# Fitting a nanobody to a charged pocket in phosphopantetheine adenylyltransferase

This site on bacterial phosphopantetheine adenylyltransferase mixes opposing chemistries. Arginines and acidic residues crowd around a pocket lined partly by glycines, while serines and exposed nonpolar side chains lie alongside. A binder must cover the nonpolar surface while finding partners for the charges it strips of water.

Target sequence: MSVVNRRIAVYPGTFDPITNGHIDLVSRAAPLFESIVVGVAQSPSKGPSLPLQQRVALAREALCQHENVQVIGFDTLLAHFVRHVGAGVLLRGLRAVSDFEYEFQMASMNRHLIPEVETLFLTPAEQHSFISSSLVREIARLGGDVSGFAPAAVVAALRQNL

Starting nanobody: EVQLLESGGGEVQPGGSLRLSCAASGFTLSTYPMHWYRQAPGKQREWVSTIAQSGRTLYAESVKGRFTISRDNAKNTLYLQMSSLRAEDTAVYYCARELGMDSDDKVWGQGTLVTVKP

The two are predicted to dock like this:
């Protein structure tokens, strides 16, 4: 029987790529927990543009200023990954009240699948609230400048894959 | 239920103008970044424009100066004013909202066809 630690949080996502919005959320979360595990999902059904190992490396570089943050890639179900880590908290971003319906459904599903784990929400800083991985990729694909939305290493990686 | 319904497409001569609308229901439009995308026949769907929650706008280079994204919060409606239309602007135009901050998935409308005659 697994014992969960409510001072350890998992922040899961594809991070294809990690953006300044994700980094902001981790920065807000870091002082609230003993540690945060940023879980980078393989996500084969989504067809990520960057390979898992590269997405993990970019996220590690972007988050290395936080001594209590680890970045770990996973290719299993989220529930199995959270149990393996022993985390008691699943962290999600919530931009507005209208996100709540979607995120509440996801949290309810996770309560069924991993009932020992609580879902917590944080809100992003206003200047990062519109940034998404897909927007960053789309702007970059069209030759646009994404340096305001993602770290330099991410921008360089996107240019190499175009 | 979240729904997006585009309208305002049609046929237009080169150099002409159209105003597209996207009626949103099931959520407050101004609390999300909202996007326009387009898909020409045989091509990938491509990003056109974004309006942030704050009202800040972004445009693809190919449409800057010709297209204007806007919204009417009282009507919960997103707009794309297109001017100086060209043959390469022919496409099905979609409005889109992201599902969540940490998700790449979007809610899409059914699209509205814009045809710029040769």

Numbering runs sequentially along each chain, without an antibody scheme. All structures and outcomes here are computed predictions, not measurements.

In the starting model, the binder's CDR3 loop reaches into the pocket, CDR1 meets target Ser98, and CDR2 covers target Phe130. Each candidate is built on the current lead, the best design so far, and compared with it.

## The pocket and its CDR1 and CDR2 flanks

The first candidate combines Tyr32→His in CDR1 with Asp102→Glu in CDR3. Tyr32 hydrogen-bonds to target Ser98, while Asp102 bonds to target Tyr11 and the Gly93 backbone and rests against Arg92. Computed binding goes up, and both swaps are carried forward. His32 bonds to target Ser98 and Asp99, and Glu102 keeps the old contacts while adding a salt bridge to target Arg92. The longer acid may reach that charge more easily, offsetting its closeness to target Glu103, though either swap could supply the gain.

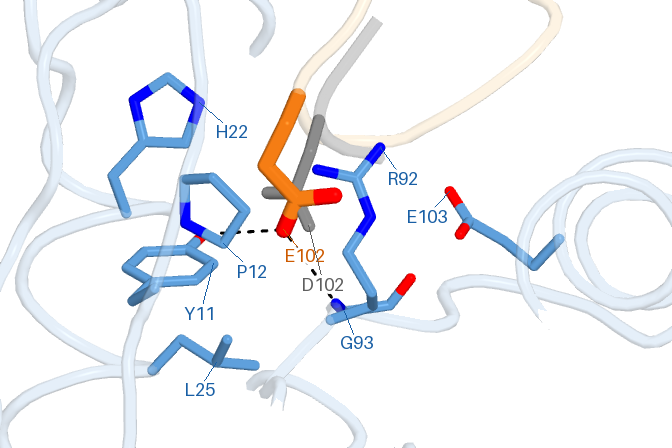
Asp102→Glu near target Tyr11, Arg92 and Gly93, with the old side chain gray, the new one orange and target residues blue. Only one of the repeated predictions is pictured each time, with dashes for its possible hydrogen bonds; the text follows the consensus of the predictions, so the two can differ.

Next come Gln53→Phe in CDR2 and Glu98→Ser in CDR3. Gln53 hydrogen-bonds to target Ser129; Glu98 pairs with target Arg95 and bonds to Ser132 and Ser134. The calculation strongly disfavors this candidate. No reliable pose emerges, so new contacts cannot be read, but removing two polar anchors at once is a plausible cause.

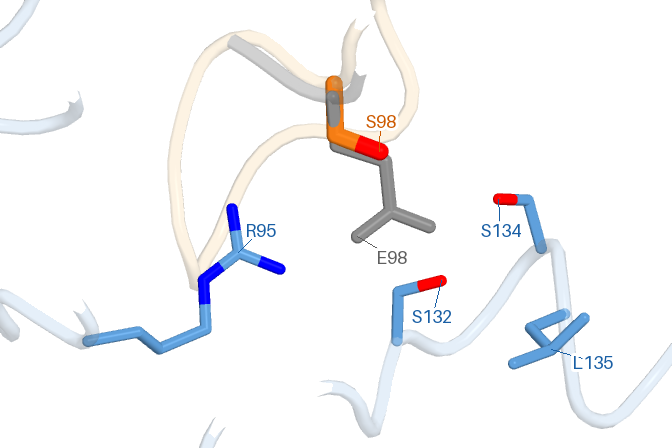
Glu98→Ser with target Arg95, Ser132 and Ser134.

Gly26→Val and Phe27→Ser alter the start of CDR1, where Gly26 has no lasting target contact and Phe27 leans on target Ser98. The pair is predicted to bind much worse. Neither new residue holds a contact. So small a loss hardly explains the result, and the original residues may instead support the loop's shape.

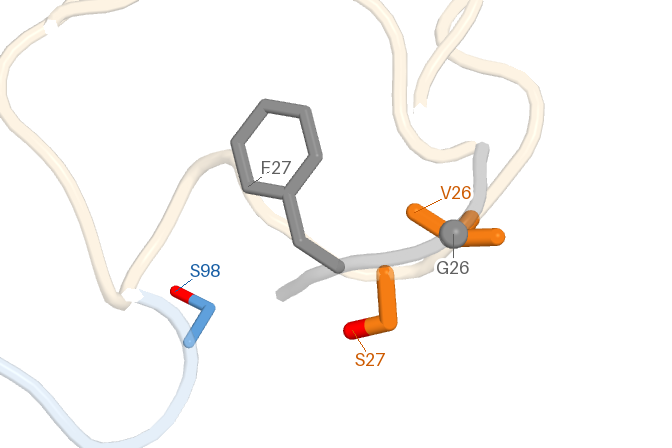
Gly26→Val and Phe27→Ser with target Ser98.

Another candidate joins Leu58→Met in CDR2 to Glu102→Thr. Leu58 covers target Phe130 and Phe149, and Glu102 engages target Tyr11, Arg92 and Gly93. Computed binding drops sharply. The binder cannot be placed with confidence. Threonine is short and uncharged, so it probably forfeits the pocket's polar network, although the methionine may also contribute.

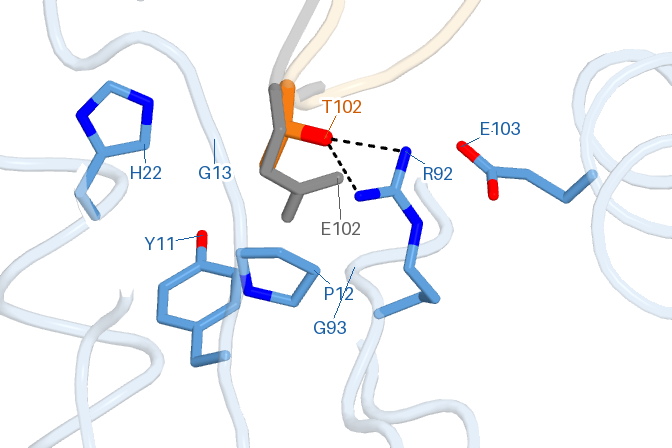
Glu102→Thr with target Tyr11, Arg92 and Gly93.

Within CDR2, Arg56→Tyr and Leu58→Trp replace two residues lying against target Phe130, with Leu58 also reaching target Phe149. This is computed to be highly unfavorable. Tyr56 finds no stable partner, and Trp58 contacts target Leu135, Ile139 and Phe149. Binder Pro33 also loses target Phe130, suggesting that the larger rings disrupt the packing around that residue.

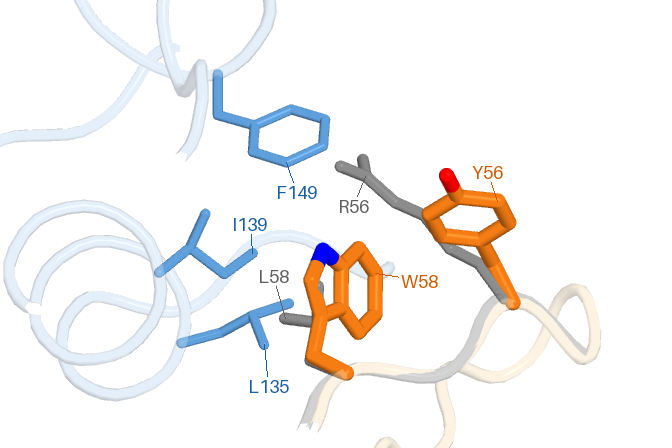
Arg56→Tyr and Leu58→Trp with target Leu135, Ile139 and Phe149, the old binder overlaid on the new pose.

## The CDR3 tip among target Gly21, Arg92 and Arg95

Met101→Tyr and Ser103→Asp flank the binder's Glu102. Met101 lies among target Gly21, His22, Leu25, Gly93, Arg95 and Pro124, while Ser103 only grazes target Lys46 and Tyr102. The candidate is favored by the calculation and becomes the current lead. Tyr101 occupies the same pocket and hydrogen-bonds to the target's Gly21 backbone. Asp103 forms salt bridges with target Lys46 and Arg92 and bonds to Tyr102. Ring packing and charge pairing may both help, even though binder Glu98 loses its bridge to target Arg95.

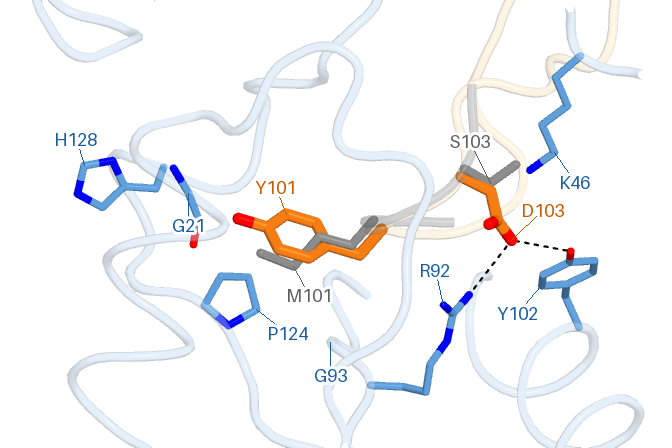
Met101→Tyr and Ser103→Asp with target Gly21, Lys46, Arg92 and Pro124.

Gly100→Arg is then paired with Tyr101→Phe. Gly100 scarcely meets target Arg95, Asp99, Tyr102 and Glu103, and Tyr101 holds its bond to target Gly21. Predicted binding improves, so the current lead takes on both swaps. Arg100 lies along target Tyr102 and Glu103, and its backbone bonds to target Arg95. Phe101 retains most of the pocket packing without the hydroxyl. The added surface may outweigh placing an arginine near target Arg92, but the two effects are not separated.

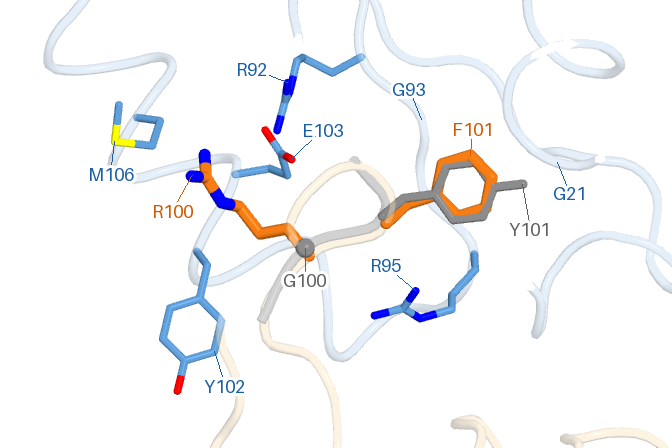
Gly100→Arg and Tyr101→Phe with target Gly21, Arg95, Tyr102 and Glu103.

Phe101→Ile and Asp103→Leu replace the ring in the pocket and the acid bridging target Lys46 and Arg92. Computed binding goes down steeply. Ile101 touches only target Arg95, and Leu103 merely brushes target Lys46. An underfilled pocket and lost salt bridges are both likely costs.

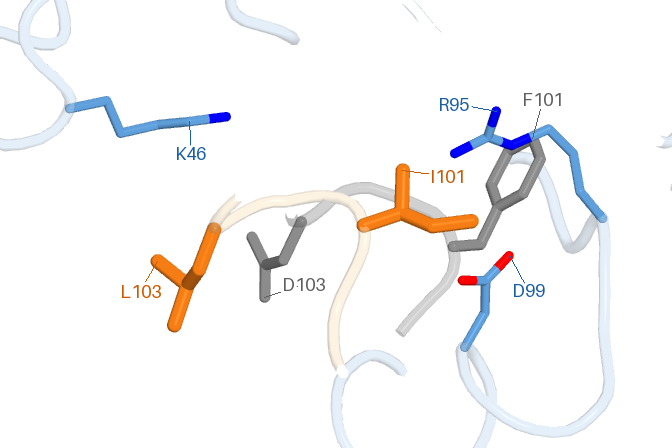
Phe101→Ile and Asp103→Leu with target Lys46, Arg95 and Asp99, the old binder overlaid on the new pose.

## The surface around target Arg95 and Phe130

Pro33→Ala in CDR1 accompanies Phe101→Tyr. Pro33 sits against target Arg95 and Phe130, while Phe101 contacts target Gly21, Gly93, Arg95, Pro124 and Ser129. The candidate is strongly disfavored by the calculation. Ala33 keeps only target Phe130, and binder His32 loses a hydrogen bond to target Arg95. Tyr101 still fills the pocket, as it does in an earlier lead, so suspicion falls on losing the proline, which may brace CDR1.

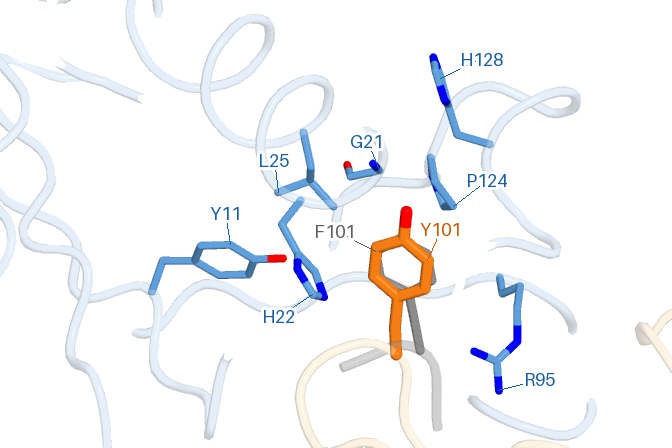
Phe101→Tyr with target Gly21, His22, Leu25 and Pro124.

His32→Tyr is tried together with Pro33→Ala. In the current lead, His32 bonds to target Arg95 and Asp99, and Pro33 touches target Arg95 and Phe130. Much worse binding is predicted. Tyr32 rests on target Arg95, Ser98 and Asp99 but bonds only to the Asp99 backbone, and Ala33 again loses target Arg95. The shared alanine strengthens the case for proline without isolating it.

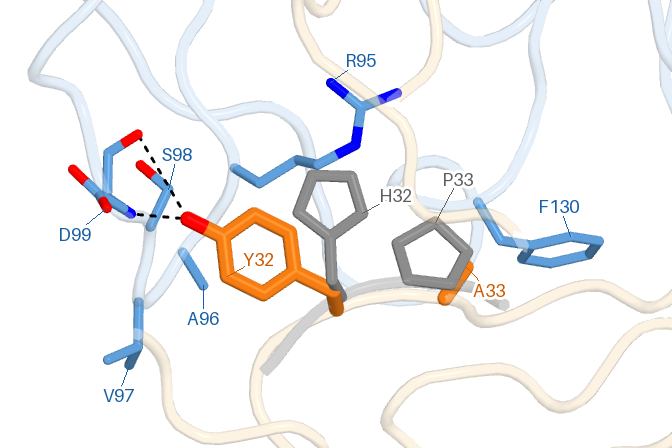
His32→Tyr and Pro33→Ala with target Arg95, Asp99 and Phe130.

Arg100→Gly and Phe101→Ala change the residue lying along target Tyr102 and Glu103 and its neighbor in the pocket. The calculation finds this very unfavorable. Gly100 preserves the backbone bond to target Arg95, while Ala101 reaches only target Gly93, Leu94 and Arg95. Since earlier leads also carry Gly100, the vacated pocket is plausibly the larger cost.

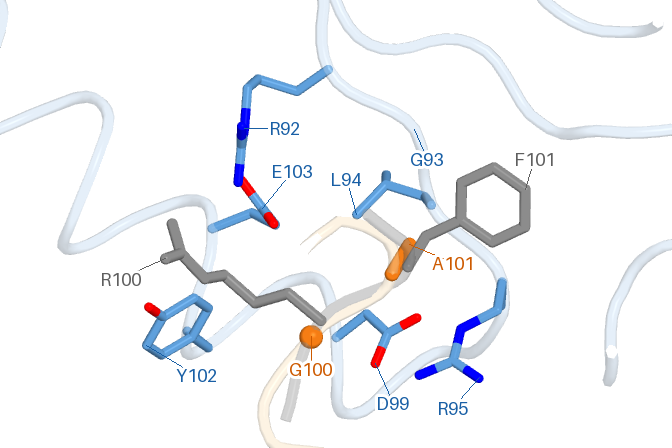
Arg100→Gly and Phe101→Ala with target Gly93, Arg95, Tyr102 and Glu103.

The next pairing is Leu58→Ile with Glu98→Arg. Leu58 spans target Phe130 and Phe149, and Glu98 now bonds to target Ser132. Computed binding falls far below that of the current lead. Ile58 loses target Phe130. Arg98 keeps the serine bond and adds others to the backbone of target Ser129 and Ile131, but brings positive charge beside target Arg95. Repulsion, poorer packing or both may outweigh the added bonds.

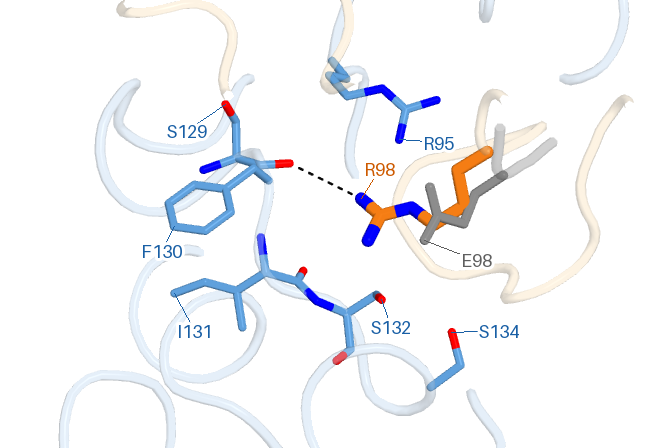
Glu98→Arg with target Arg95, Ser129, Ile131 and Ser132.

## The center and ends of CDR3

Phe101→Asn and Glu102→His replace the pocket ring and the acid held by target Tyr11, Arg92 and Gly93. This candidate is predicted to bind far worse. The binder shifts, with Asn101 bonding to target Gly93, Arg95 and Asp99, while His102 bonds to target Arg92 and rests on Tyr102. These polar contacts apparently cannot substitute for nonpolar bulk and a salt bridge.

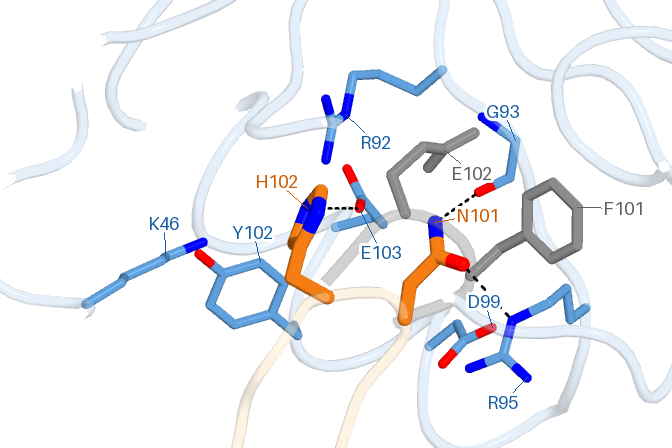
Phe101→Asn and Glu102→His with target Arg92, Arg95, Asp99 and Tyr102.

Phe101→Tyr returns, this time with Lys106→Thr. Phe101 occupies the pocket by target Gly21 and Pro124, and Lys106 hydrogen-bonds to target Ser134. Computed binding is essentially unchanged, and the current lead stays. Tyr101 fills the pocket and bonds to the target's His128 backbone. Thr106 has no persistent contact, but binder Glu98 picks up target Ser134. Unless the swaps offset each other, either ring suits the pocket, which further implicates Pro33→Ala in the earlier pairing with this tyrosine.

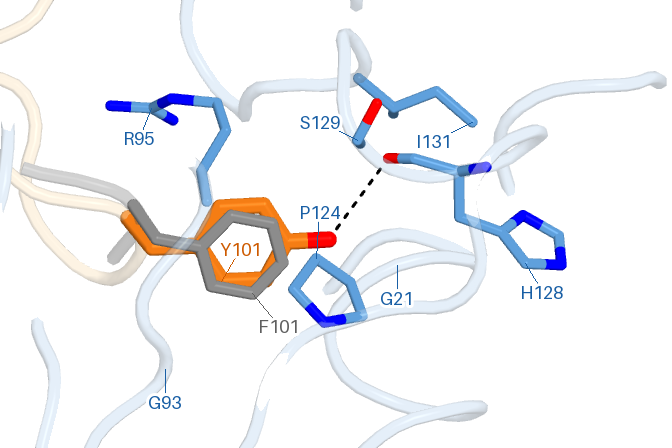
Phe101→Tyr with target Gly21, Pro124 and His128.

Arg97→Asn and Asp105→Trp lie near the base of CDR3. Arg97 forms a salt bridge with target Asp99, close to target Arg95, while Asp105 only skims target Lys46. The swaps are computed to be unfavorable and are not kept. Neither new side chain settles on the target, and binder Val2, His32 and Trp47 lose contacts. The missing bridge may matter, as may a change in how the loop is supported.

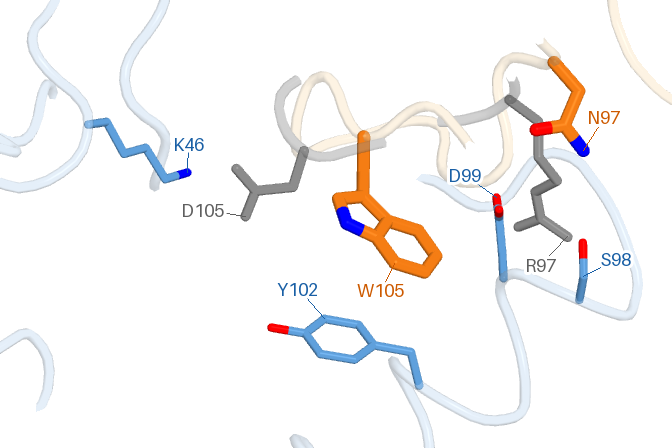
Arg97→Asn and Asp105→Trp with target Lys46, Asp99 and Tyr102.

## The whole interface

The best design carries Tyr32→His, Gly100→Arg, Met101→Phe, Asp102→Glu and Ser103→Asp. It is predicted to bind far better than the start, with moderate confidence in the modelled interface.

Final nanobody: EVQLLESGGGEVQPGGSLRLSCAASGFTLSTHPMHWYRQAPGKQREWVSTIAQSGRTLYAESVKGRFTISRDNAKNTLYLQMSSLRAEDTAVYYCARELRFEDDDKVWGQGTLVTVKP

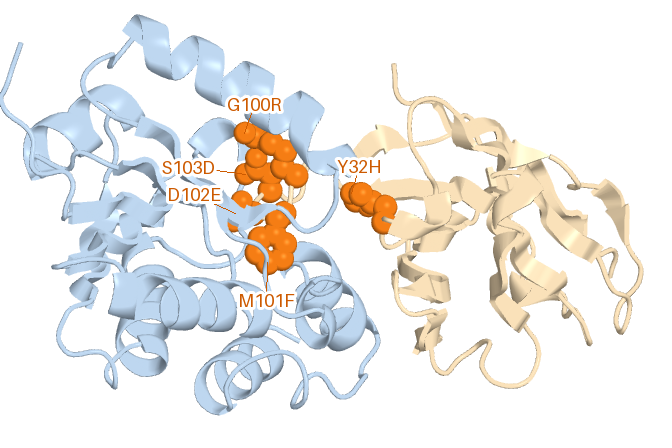
The final complex, with the target pale blue, the binder pale orange and side chains that differ from the start as orange spheres.

The predictions favor a CDR3 that combines a pocket-filling ring with acids aimed at basic residues. That means Phe or Tyr at binder position 101, Glu102 facing target Tyr11 and Arg92, and Asp103 between target Lys46 and Arg92. Binder Arg100 adds packing, while Arg97 and Asp104 pair with target Asp99 and Arg137, respectively. Because swaps come in pairs, these individual preferences remain inferences.

Around the pocket, the calculation favors keeping binder His32 and Pro33 against target Arg95, Arg56 and Leu58 over target Phe130, and polar Gln53 and Glu98 beside the target's serines. Framework Trp47 covers target Leu135, Ile139 and Leu142, though it is never varied.

The predictions argue against smaller, non-aromatic replacements for the ring at binder position 101, removing the neighboring acids, or putting positive charge at 98. They also discourage crowding CDR2 with large rings and replacing Gly26, Phe27 or Pro33, which may hold CDR1 in shape.